Side-chain replacements in a nanobody against a DUF3253 protein

The site on this DUF3253 domain-containing protein from Pleosporales posed a problem of mixed chemistry. Its mostly helical surface set aromatic and aliphatic side chains among acidic and basic ones, so a binder had to cover nonpolar groups without leaving charges cut off from water. Every verdict on binding here came from a computed assessment of a modelled structure, with nothing measured.

Target sequence: MILDHDQEEILRKHLKALLGRRPYPKTICPSEVARALDQEELDKLECYDWRDCMENVRNLCWEMRAFGVVEVLQKGEVVKAKSIDEIIGPIRVRYHPDHRRQEMM

Starting nanobody: EVQLVESGGGLVQPGGSLTLSCAASGFTVSSYPMAWYRQAPGKKRELVAGIFLNGGTLYMDSVKGRFTISRDNAKNSVYLQMNSLRAEDTAVYYCAALRNKGGLTLYWGQGTLVTVSS

The predicted pose of the binder on its target:
């Protein structure tokens, strides 16, 4: 499902709040964003529970990476110069060092 | 054969306005997230504004409410309307096309200089 602007803003607000509370170089898991959704937000995102939103949260994290706002990590290492098609398995996210605590939301 | 050509930079007084344009060729601007970055002397290049594929926008906090990014698919162009300009907005501004969901900049423009000075 492709999110509209209002749906995406719901996820961005939660992502911004979580990243703002996590001191660099610590990371968050995308599931923390999904688990932060209340029932009204889940309904707007057309999710029955937080697990149903996980693909959309991962996609948002990759979009924010494309802008240079966040870094994506796997197994403790920053993912560099890869297409999303090459990324398999769990990811972690933190603000990019150059934009840390300067929020792009 | 891909090009991004920025234009519209120049000298402007504080409080003034400029519109930057980014004309794309060799690809369709609606197919990629698009962004404006800027680099001031002695500073790192920073994201100013972005526009998602779905038309959603994001802005750095210092420009929110003053700058507007937009995309015109018919002209295959991206714009940055800059209002209420300040001295700290002085920089070379770069248009960029980004890899969707990859975090990799695909193409950069050559930049256009904006100078905000009395």
């Amino acid at each position: 499902m492709i999110l509209d602007h209002d749906q995406e803003e719901i996820l961005r607000k939660h992502l911004k709040a979580l990243l703002g509370r996590r001191p660099y170089p610590k990371t968050i898991c995308p599931s923390e964003v999904a688990r932060a959704l209340d029932q009204e937000e889940l309904d707007k995102l057309e999710c029955y529970d937080w697990r149903d939103c996980m693909e959309n949260v991962r996609n948002l994290c990759w979009e924010m990476r494309a802008f240079g706002v966040v870094e994506v990590l796997q197994k403790g290492e920053v993912v560099k110069a890869k297409s999303i098609d090459e990324i398999i398995g769990p990811i972690r996210v933190r603000y990019h060092p150059d934009h840390r605590r300067q929020e792009m939301m | 054969e891909v090009q991004l050509v920025e234009s519209g930079g120049g000298l402007v007084q504080p409080g003034g306005s400029l519109t930057l344009s980014c004309a794309a060729s060799g690809f369709t601007v609606s197919s990629y997230p698009m962004a404006w970055y800027r680099q001031a002397p002695g500073k790192k290049r920073e994201l100013v504004a972005g526009i998602f594929l779905n038309g959603g926008t994001l802005y750095m906090d210092s420009v929110k409410g003053r700058f507007t990014i937009s995309r015109d698919n018919a002209k295959n162009s991206v714009y940055l309307q800059m209002n209420s300009l300040r001295a700290e907005d002085t920089a070379v501004y770069y248009c960029a096309a980004l890899r969707n969901k990859g975090g990799l900049t695909l193409y950069w423009g050559q930049g256009t200089l904006v100078t905000v000075s009395s």

Residues were numbered sequentially along each chain, not by an antibody scheme. At the start, binder Ala35, Leu47, Phe52, Leu58 and Leu98 gathered around target Phe67. Each mutant was compared with the reference, meaning the best design up to that point.

Changing binder asparagine 54 to serine, in the CDR2 loop, gave a large predicted gain. Asn54 had hydrogen-bonded to target Glu8 and the Leu3 backbone, whereas Ser54 rested against Asp4 and Glu8. Binder Pro33 and the Leu53 backbone now engaged target Glu63, and binder Phe52 reached target Leu60, suggesting that the smaller residue let the loop settle closer. This mutant became the reference.

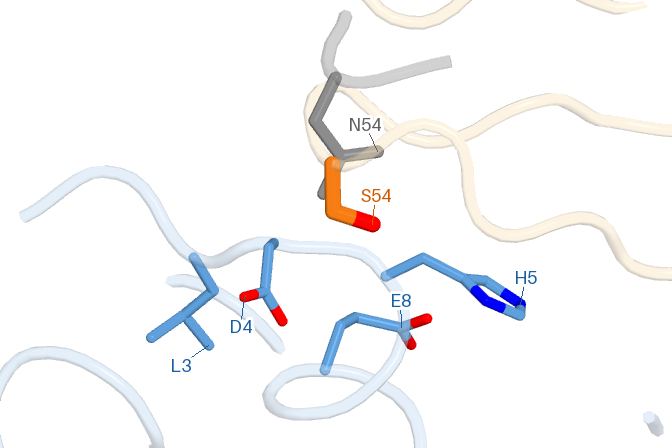
Asparagine 54 to serine, with the old side chain gray, the new one orange, and target Leu3, Asp4, His5 and Glu8 blue. Here and below, any dashes link polar atoms that lie close in one sampled model; the discussion ignores those that don't recur across predictions.

Phenylalanine 52 to tyrosine with leucine 53 to asparagine made the modelled interaction much weaker. Tyr52 kept the same neighbours, but Asn53 lost the packing and backbone hydrogen bond with target Glu63, and polar links to target Arg12, Phe67 and Asp98 disappeared. Either added polar group could have been responsible.

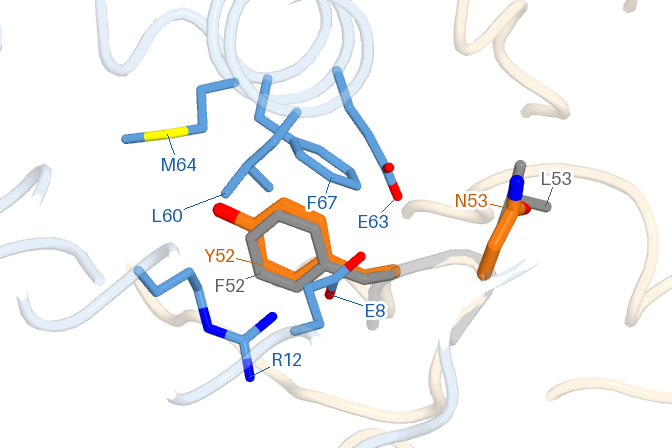
Phenylalanine 52 to tyrosine and leucine 53 to asparagine, near target Glu63, Met64 and Phe67.

Predicted affinity fell sharply with glycine 55 to threonine. Both residues only grazed target His5, so contacts did not explain the loss. CDR2 may have needed a backbone shape that glycine adopts most easily.

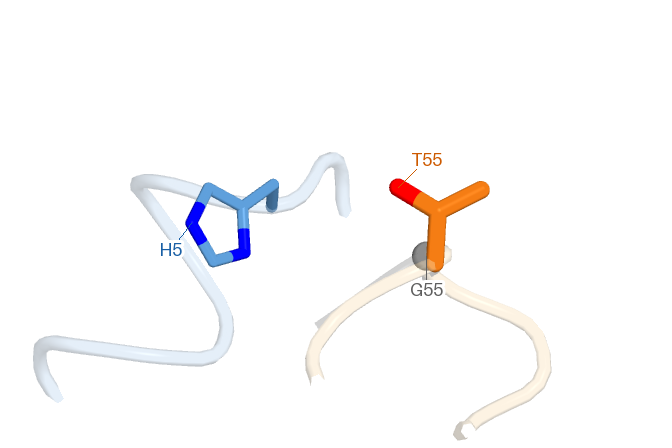
Glycine 55 to threonine, beside target His5.

In CDR3, lysine 101 to leucine with glycine 102 to methionine was predicted to impair binding severely. Position 101 traded target Trp62 and Ile84 for Glu63, while position 102 lost its backbone hydrogen bonds to target Trp62 and Arg65. The added nonpolar surface apparently could not compensate.

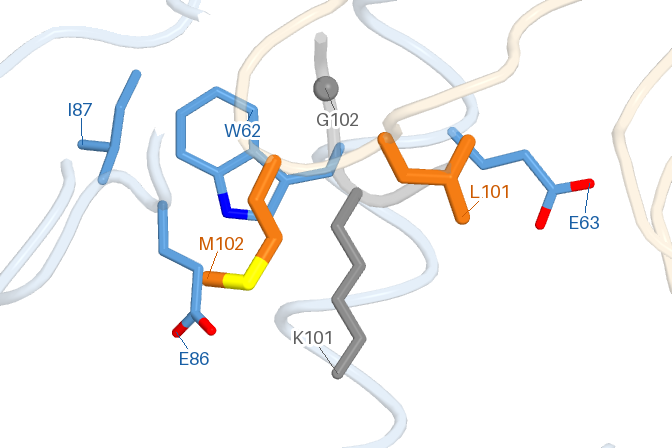
Lysine 101 to leucine and glycine 102 to methionine near target Trp62, Glu63 and Ile87, with the old binder laid onto the new pose.

Glycine 55 to histidine with glycine 103 to leucine left the nanobody far less likely to bind, by the model. Neither new side chain made firm contact, and the salt bridge from binder Lys44 to target Asp98 was lost. The result fitted a need for glycine at 55, although Leu103 might have contributed.

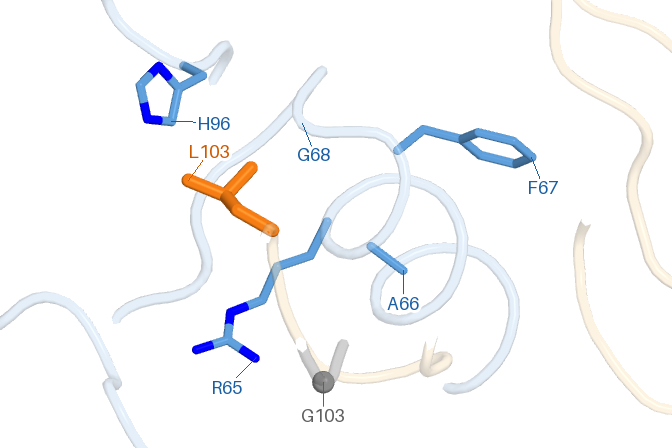
Glycine 103 to leucine near target Arg65 and Ala66, with the old binder laid onto the new pose.

Pairing glycine 55 to tyrosine with arginine 99 to tyrosine brought a large predicted loss. The original residues had only skimmed the target, and the mutant could not be placed reliably, leaving no new contacts to interpret. Removal of Gly55 was again a plausible cause.

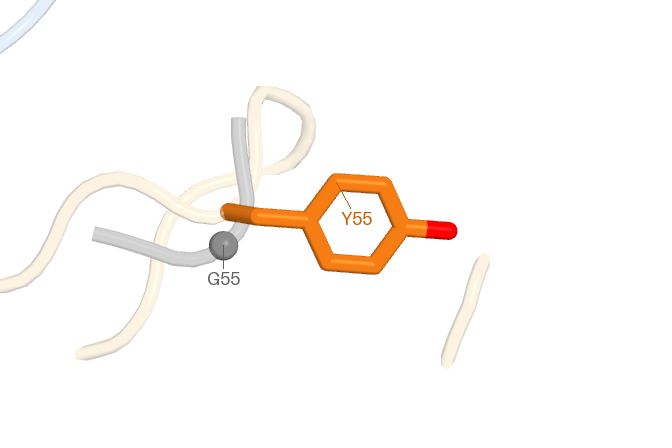
Glycine 55 to tyrosine, with no target residue near enough to draw.

With phenylalanine 52 to tryptophan and glycine 102 to alanine, predicted affinity dropped steeply. No dependable binding arrangement emerged. Phe52 had fitted among target Glu8, Arg12, Leu60, Glu63, Met64 and Phe67, where a larger ring may have been crowded, while alanine may have disturbed the backbone hydrogen bonds at 102.

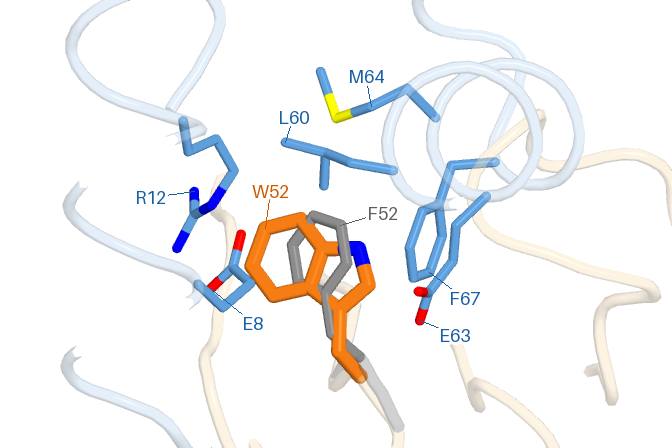
Phenylalanine 52 to tryptophan, laid onto the earlier pose among target Leu60, Met64 and Phe67.

Proline 33 to leucine with asparagine 100 to leucine was predicted to improve binding. In CDR1, Leu33 kept proline's contacts with target Glu63 and Phe67, while Leu100 lay against target Trp62 and Glu63, where asparagine had hardly reached. Binder Leu104 gained a hydrogen bond between its backbone and that of target Lys82, although binder Lys101 left target Ile84 and binder Gly102 lost its bond to target Arg65. Better nonpolar coverage probably helped, but neither replacement was tested alone. Both entered the reference.

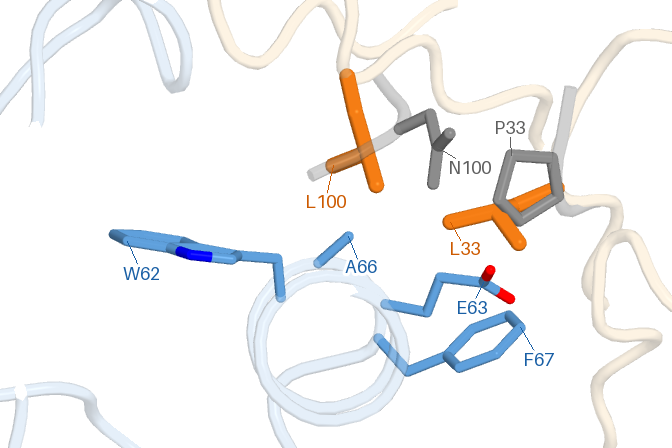
Proline 33 to leucine and asparagine 100 to leucine, with target Trp62, Glu63, Ala66 and Phe67.

Glycine 102 to aspartate greatly weakened the modelled interaction. Glycine now lay loosely by target Ser83 and Asp85, and aspartate merely brushed Lys82. These contacts explained little; lost flexibility or an unwelcome charge may have mattered.

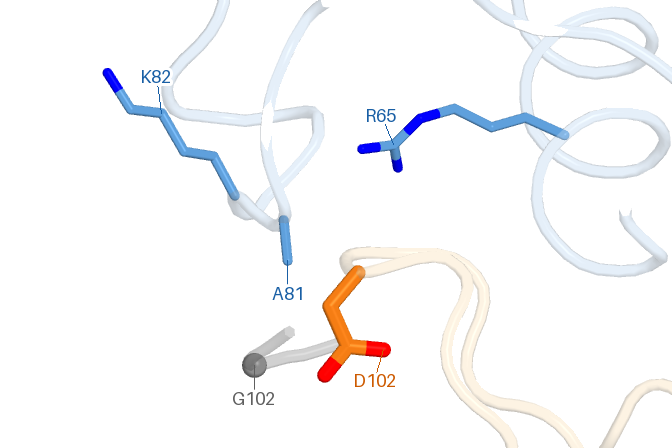
Glycine 102 to aspartate near target Arg65, Ala81 and Lys82, with the old binder laid onto the new pose.

Phenylalanine 52 to leucine with glycine 56 to serine produced a heavy predicted loss. Ser56 added hydrogen bonds to target Glu8 and the His5 backbone, but Leu52 no longer reached target Arg12 or Leu60. Poorer filling at 52, or the loss of another loop glycine, may have outweighed the new bonds.

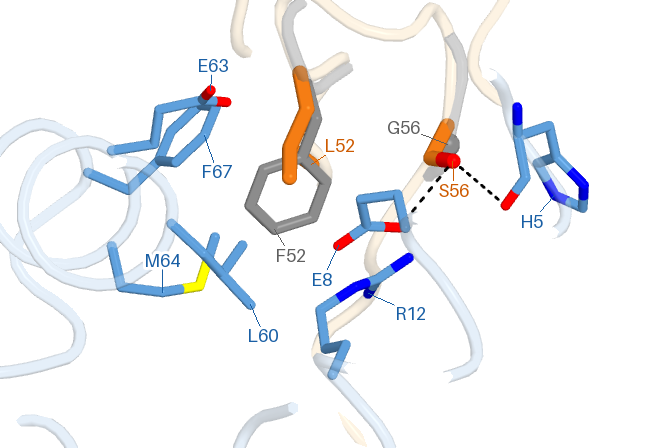
Phenylalanine 52 to leucine and glycine 56 to serine, near target His5, Glu8, Arg12 and Leu60.

Alanine 35 to valine with serine 54 to asparagine made binding much less likely, by the model. The complex was too uncertain for its contacts to be read. Asparagine had already fared worse at 54, and valine may have crowded target Phe67, which Ala35 had touched.

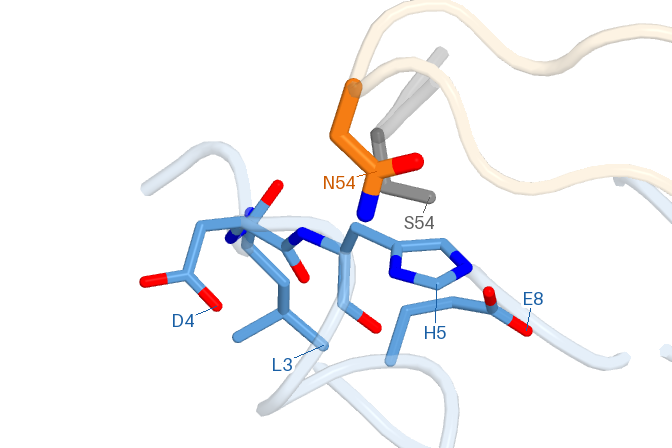
Serine 54 to asparagine, laid onto the earlier pose beside target Asp4 and Glu8.

For serine 54 to arginine with leucine 58 to tyrosine, predicted affinity fell a long way. Arg54 formed salt bridges with target Glu8 and Glu63. Tyr58, replacing a now loosely engaged leucine, met target Met64 and Val69 and hydrogen-bonded to His99. However, binder Leu53 lost its hold on target Glu63, consistent with a larger residue at 54 unseating the loop.

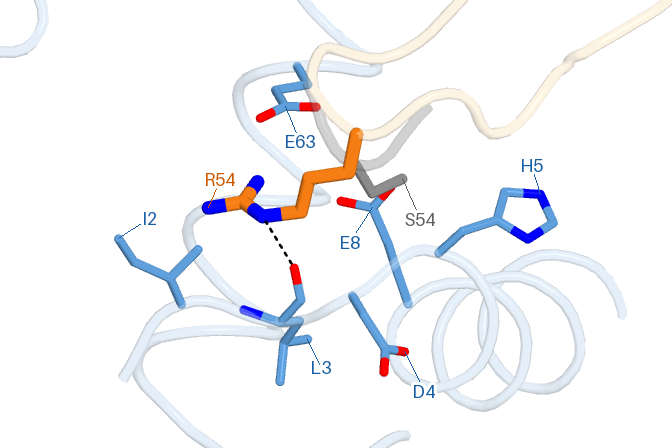
Serine 54 to arginine, near target Ile2, Leu3, Glu8 and Glu63.

Leucine 33 to isoleucine with leucine 58 to lysine was expected to impair binding greatly, and gave no trustworthy placement. Branching near the backbone at 33 might have spoiled the fit against target Glu63 and Phe67, or Lys58 might have been repelled by target Arg12.

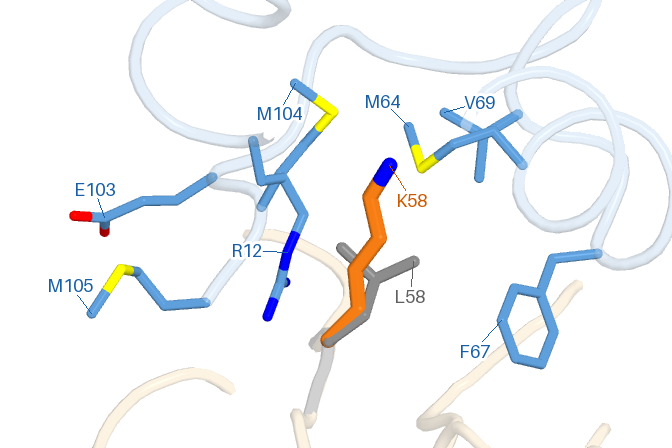
Leucine 58 to lysine, laid onto the earlier pose near target Arg12, Phe67 and Val69.

Leucine 33 to arginine alone caused a large predicted loss. Arginine retained contact with target Glu63 and Phe67 and added a salt bridge to Glu63. Yet binder Leu53 lost that same glutamate, and binder Leu100 lost target Trp62, so the charge pair seemed to come at its neighbours' expense.

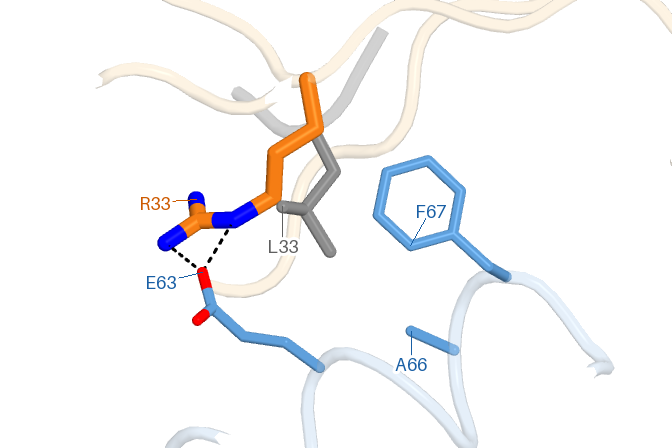
Leucine 33 to arginine, with target Glu63, Ala66 and Phe67.

Leucine 58 to aspartate left predicted affinity about the same. Where leucine had made only glancing contacts, aspartate formed salt bridges with target Arg12 and Lys16. Binder Lys44 and Lys64, however, came near target Arg101 and Lys16 respectively. Those like charges, and the cost of stripping water from aspartate, may have cancelled the benefit. The reference kept Leu58.

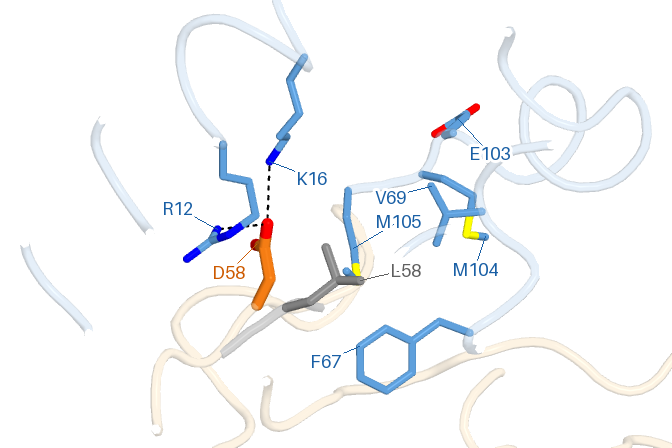
Leucine 58 to aspartate, near target Arg12, Lys16 and Met105.

Combining phenylalanine 52 to leucine with serine 54 to asparagine made the modelled interaction far weaker. No reliable structure showed why, but both replacements had appeared in earlier losing mutants.

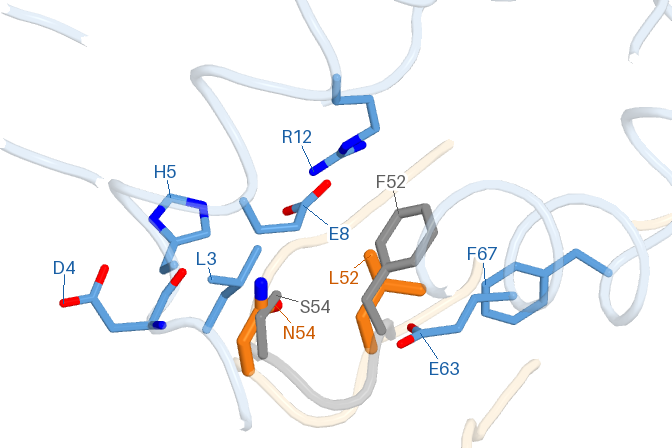
Phenylalanine 52 to leucine and serine 54 to asparagine, laid onto the earlier pose near target Asp4, Glu8 and Phe67.

Phenylalanine 52 to histidine was predicted to impair binding badly, and the nanobody's position became uncertain. This mutant isolated position 52, suggesting that a smaller, more polar ring could not stand in for phenylalanine against target Leu60, Met64 and Phe67.

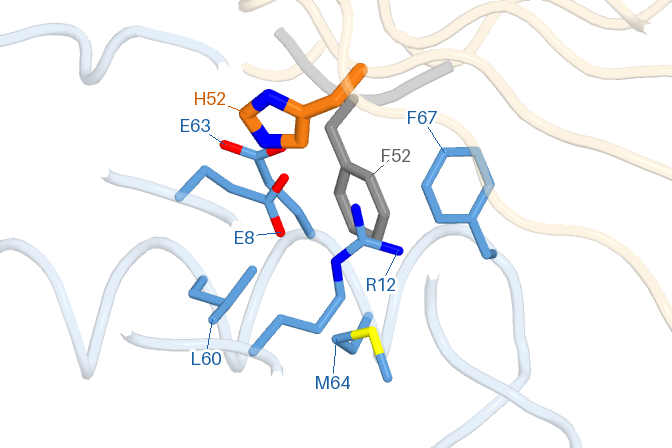
Phenylalanine 52 to histidine, laid onto the earlier pose among target Leu60, Met64 and Phe67.

With glycine 103 to glutamine and leucine 106 to tyrosine, predicted affinity rose. Gln103 lay against target Lys82, which glycine had scarcely met. Leu106 had lacked a steady partner, whereas Tyr106 covered target Ala66 and hydrogen-bonded to its backbone. Either or both could have supplied the gain, which came despite binder Lys64 approaching target Lys16. Both were kept.

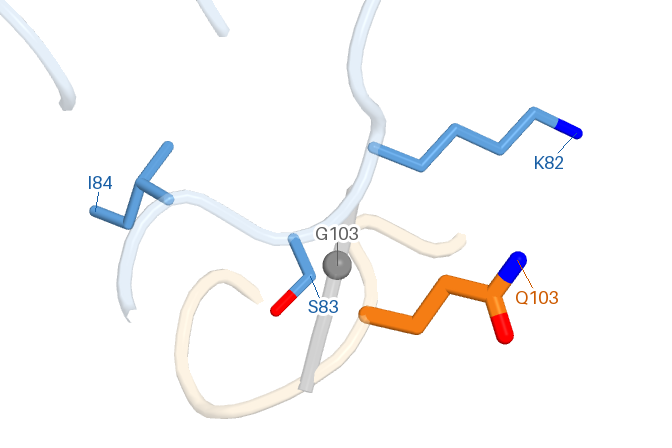
Glycine 103 to glutamine, with target Lys82, Ser83 and Ile84.

That mutant was the best overall, with a confidently modelled interface and much stronger predicted binding than the start. It carried proline 33 to leucine, asparagine 54 to serine, asparagine 100 to leucine, glycine 103 to glutamine and leucine 106 to tyrosine.

Final nanobody: EVQLVESGGGLVQPGGSLTLSCAASGFTVSSYLMAWYRQAPGKKRELVAGIFLSGGTLYMDSVKGRFTISRDNAKNSVYLQMNSLRAEDTAVYYCAALRLKGQLTYYWGQGTLVTVSS

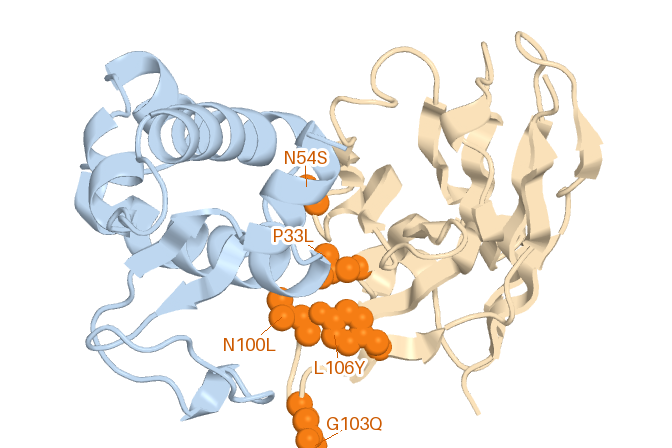
The final complex, with the target pale blue, the binder pale orange and the side chains that differ from the start as orange spheres.

The predictions favored a nonpolar core of binder Leu33, Ala35, Leu47, Phe52 and Leu98 around target Phe67, with phenylalanine at 52 outperforming every mutant that replaced it. In CDR2 they favored a small serine at 54, glycine at 55, and Leu53 seated on target Glu63. In CDR3 they favored glycine at 102 and, on evidence from paired replacements, leucine at 100 against target Trp62, glutamine at 103 against target Lys82 and tyrosine at 106 against target Ala66. They disfavored resizing the ring at 52 or making it polar, adding side chains at 55 or 102, and gaining salt bridges or hydrogen bonds at the cost of existing packing.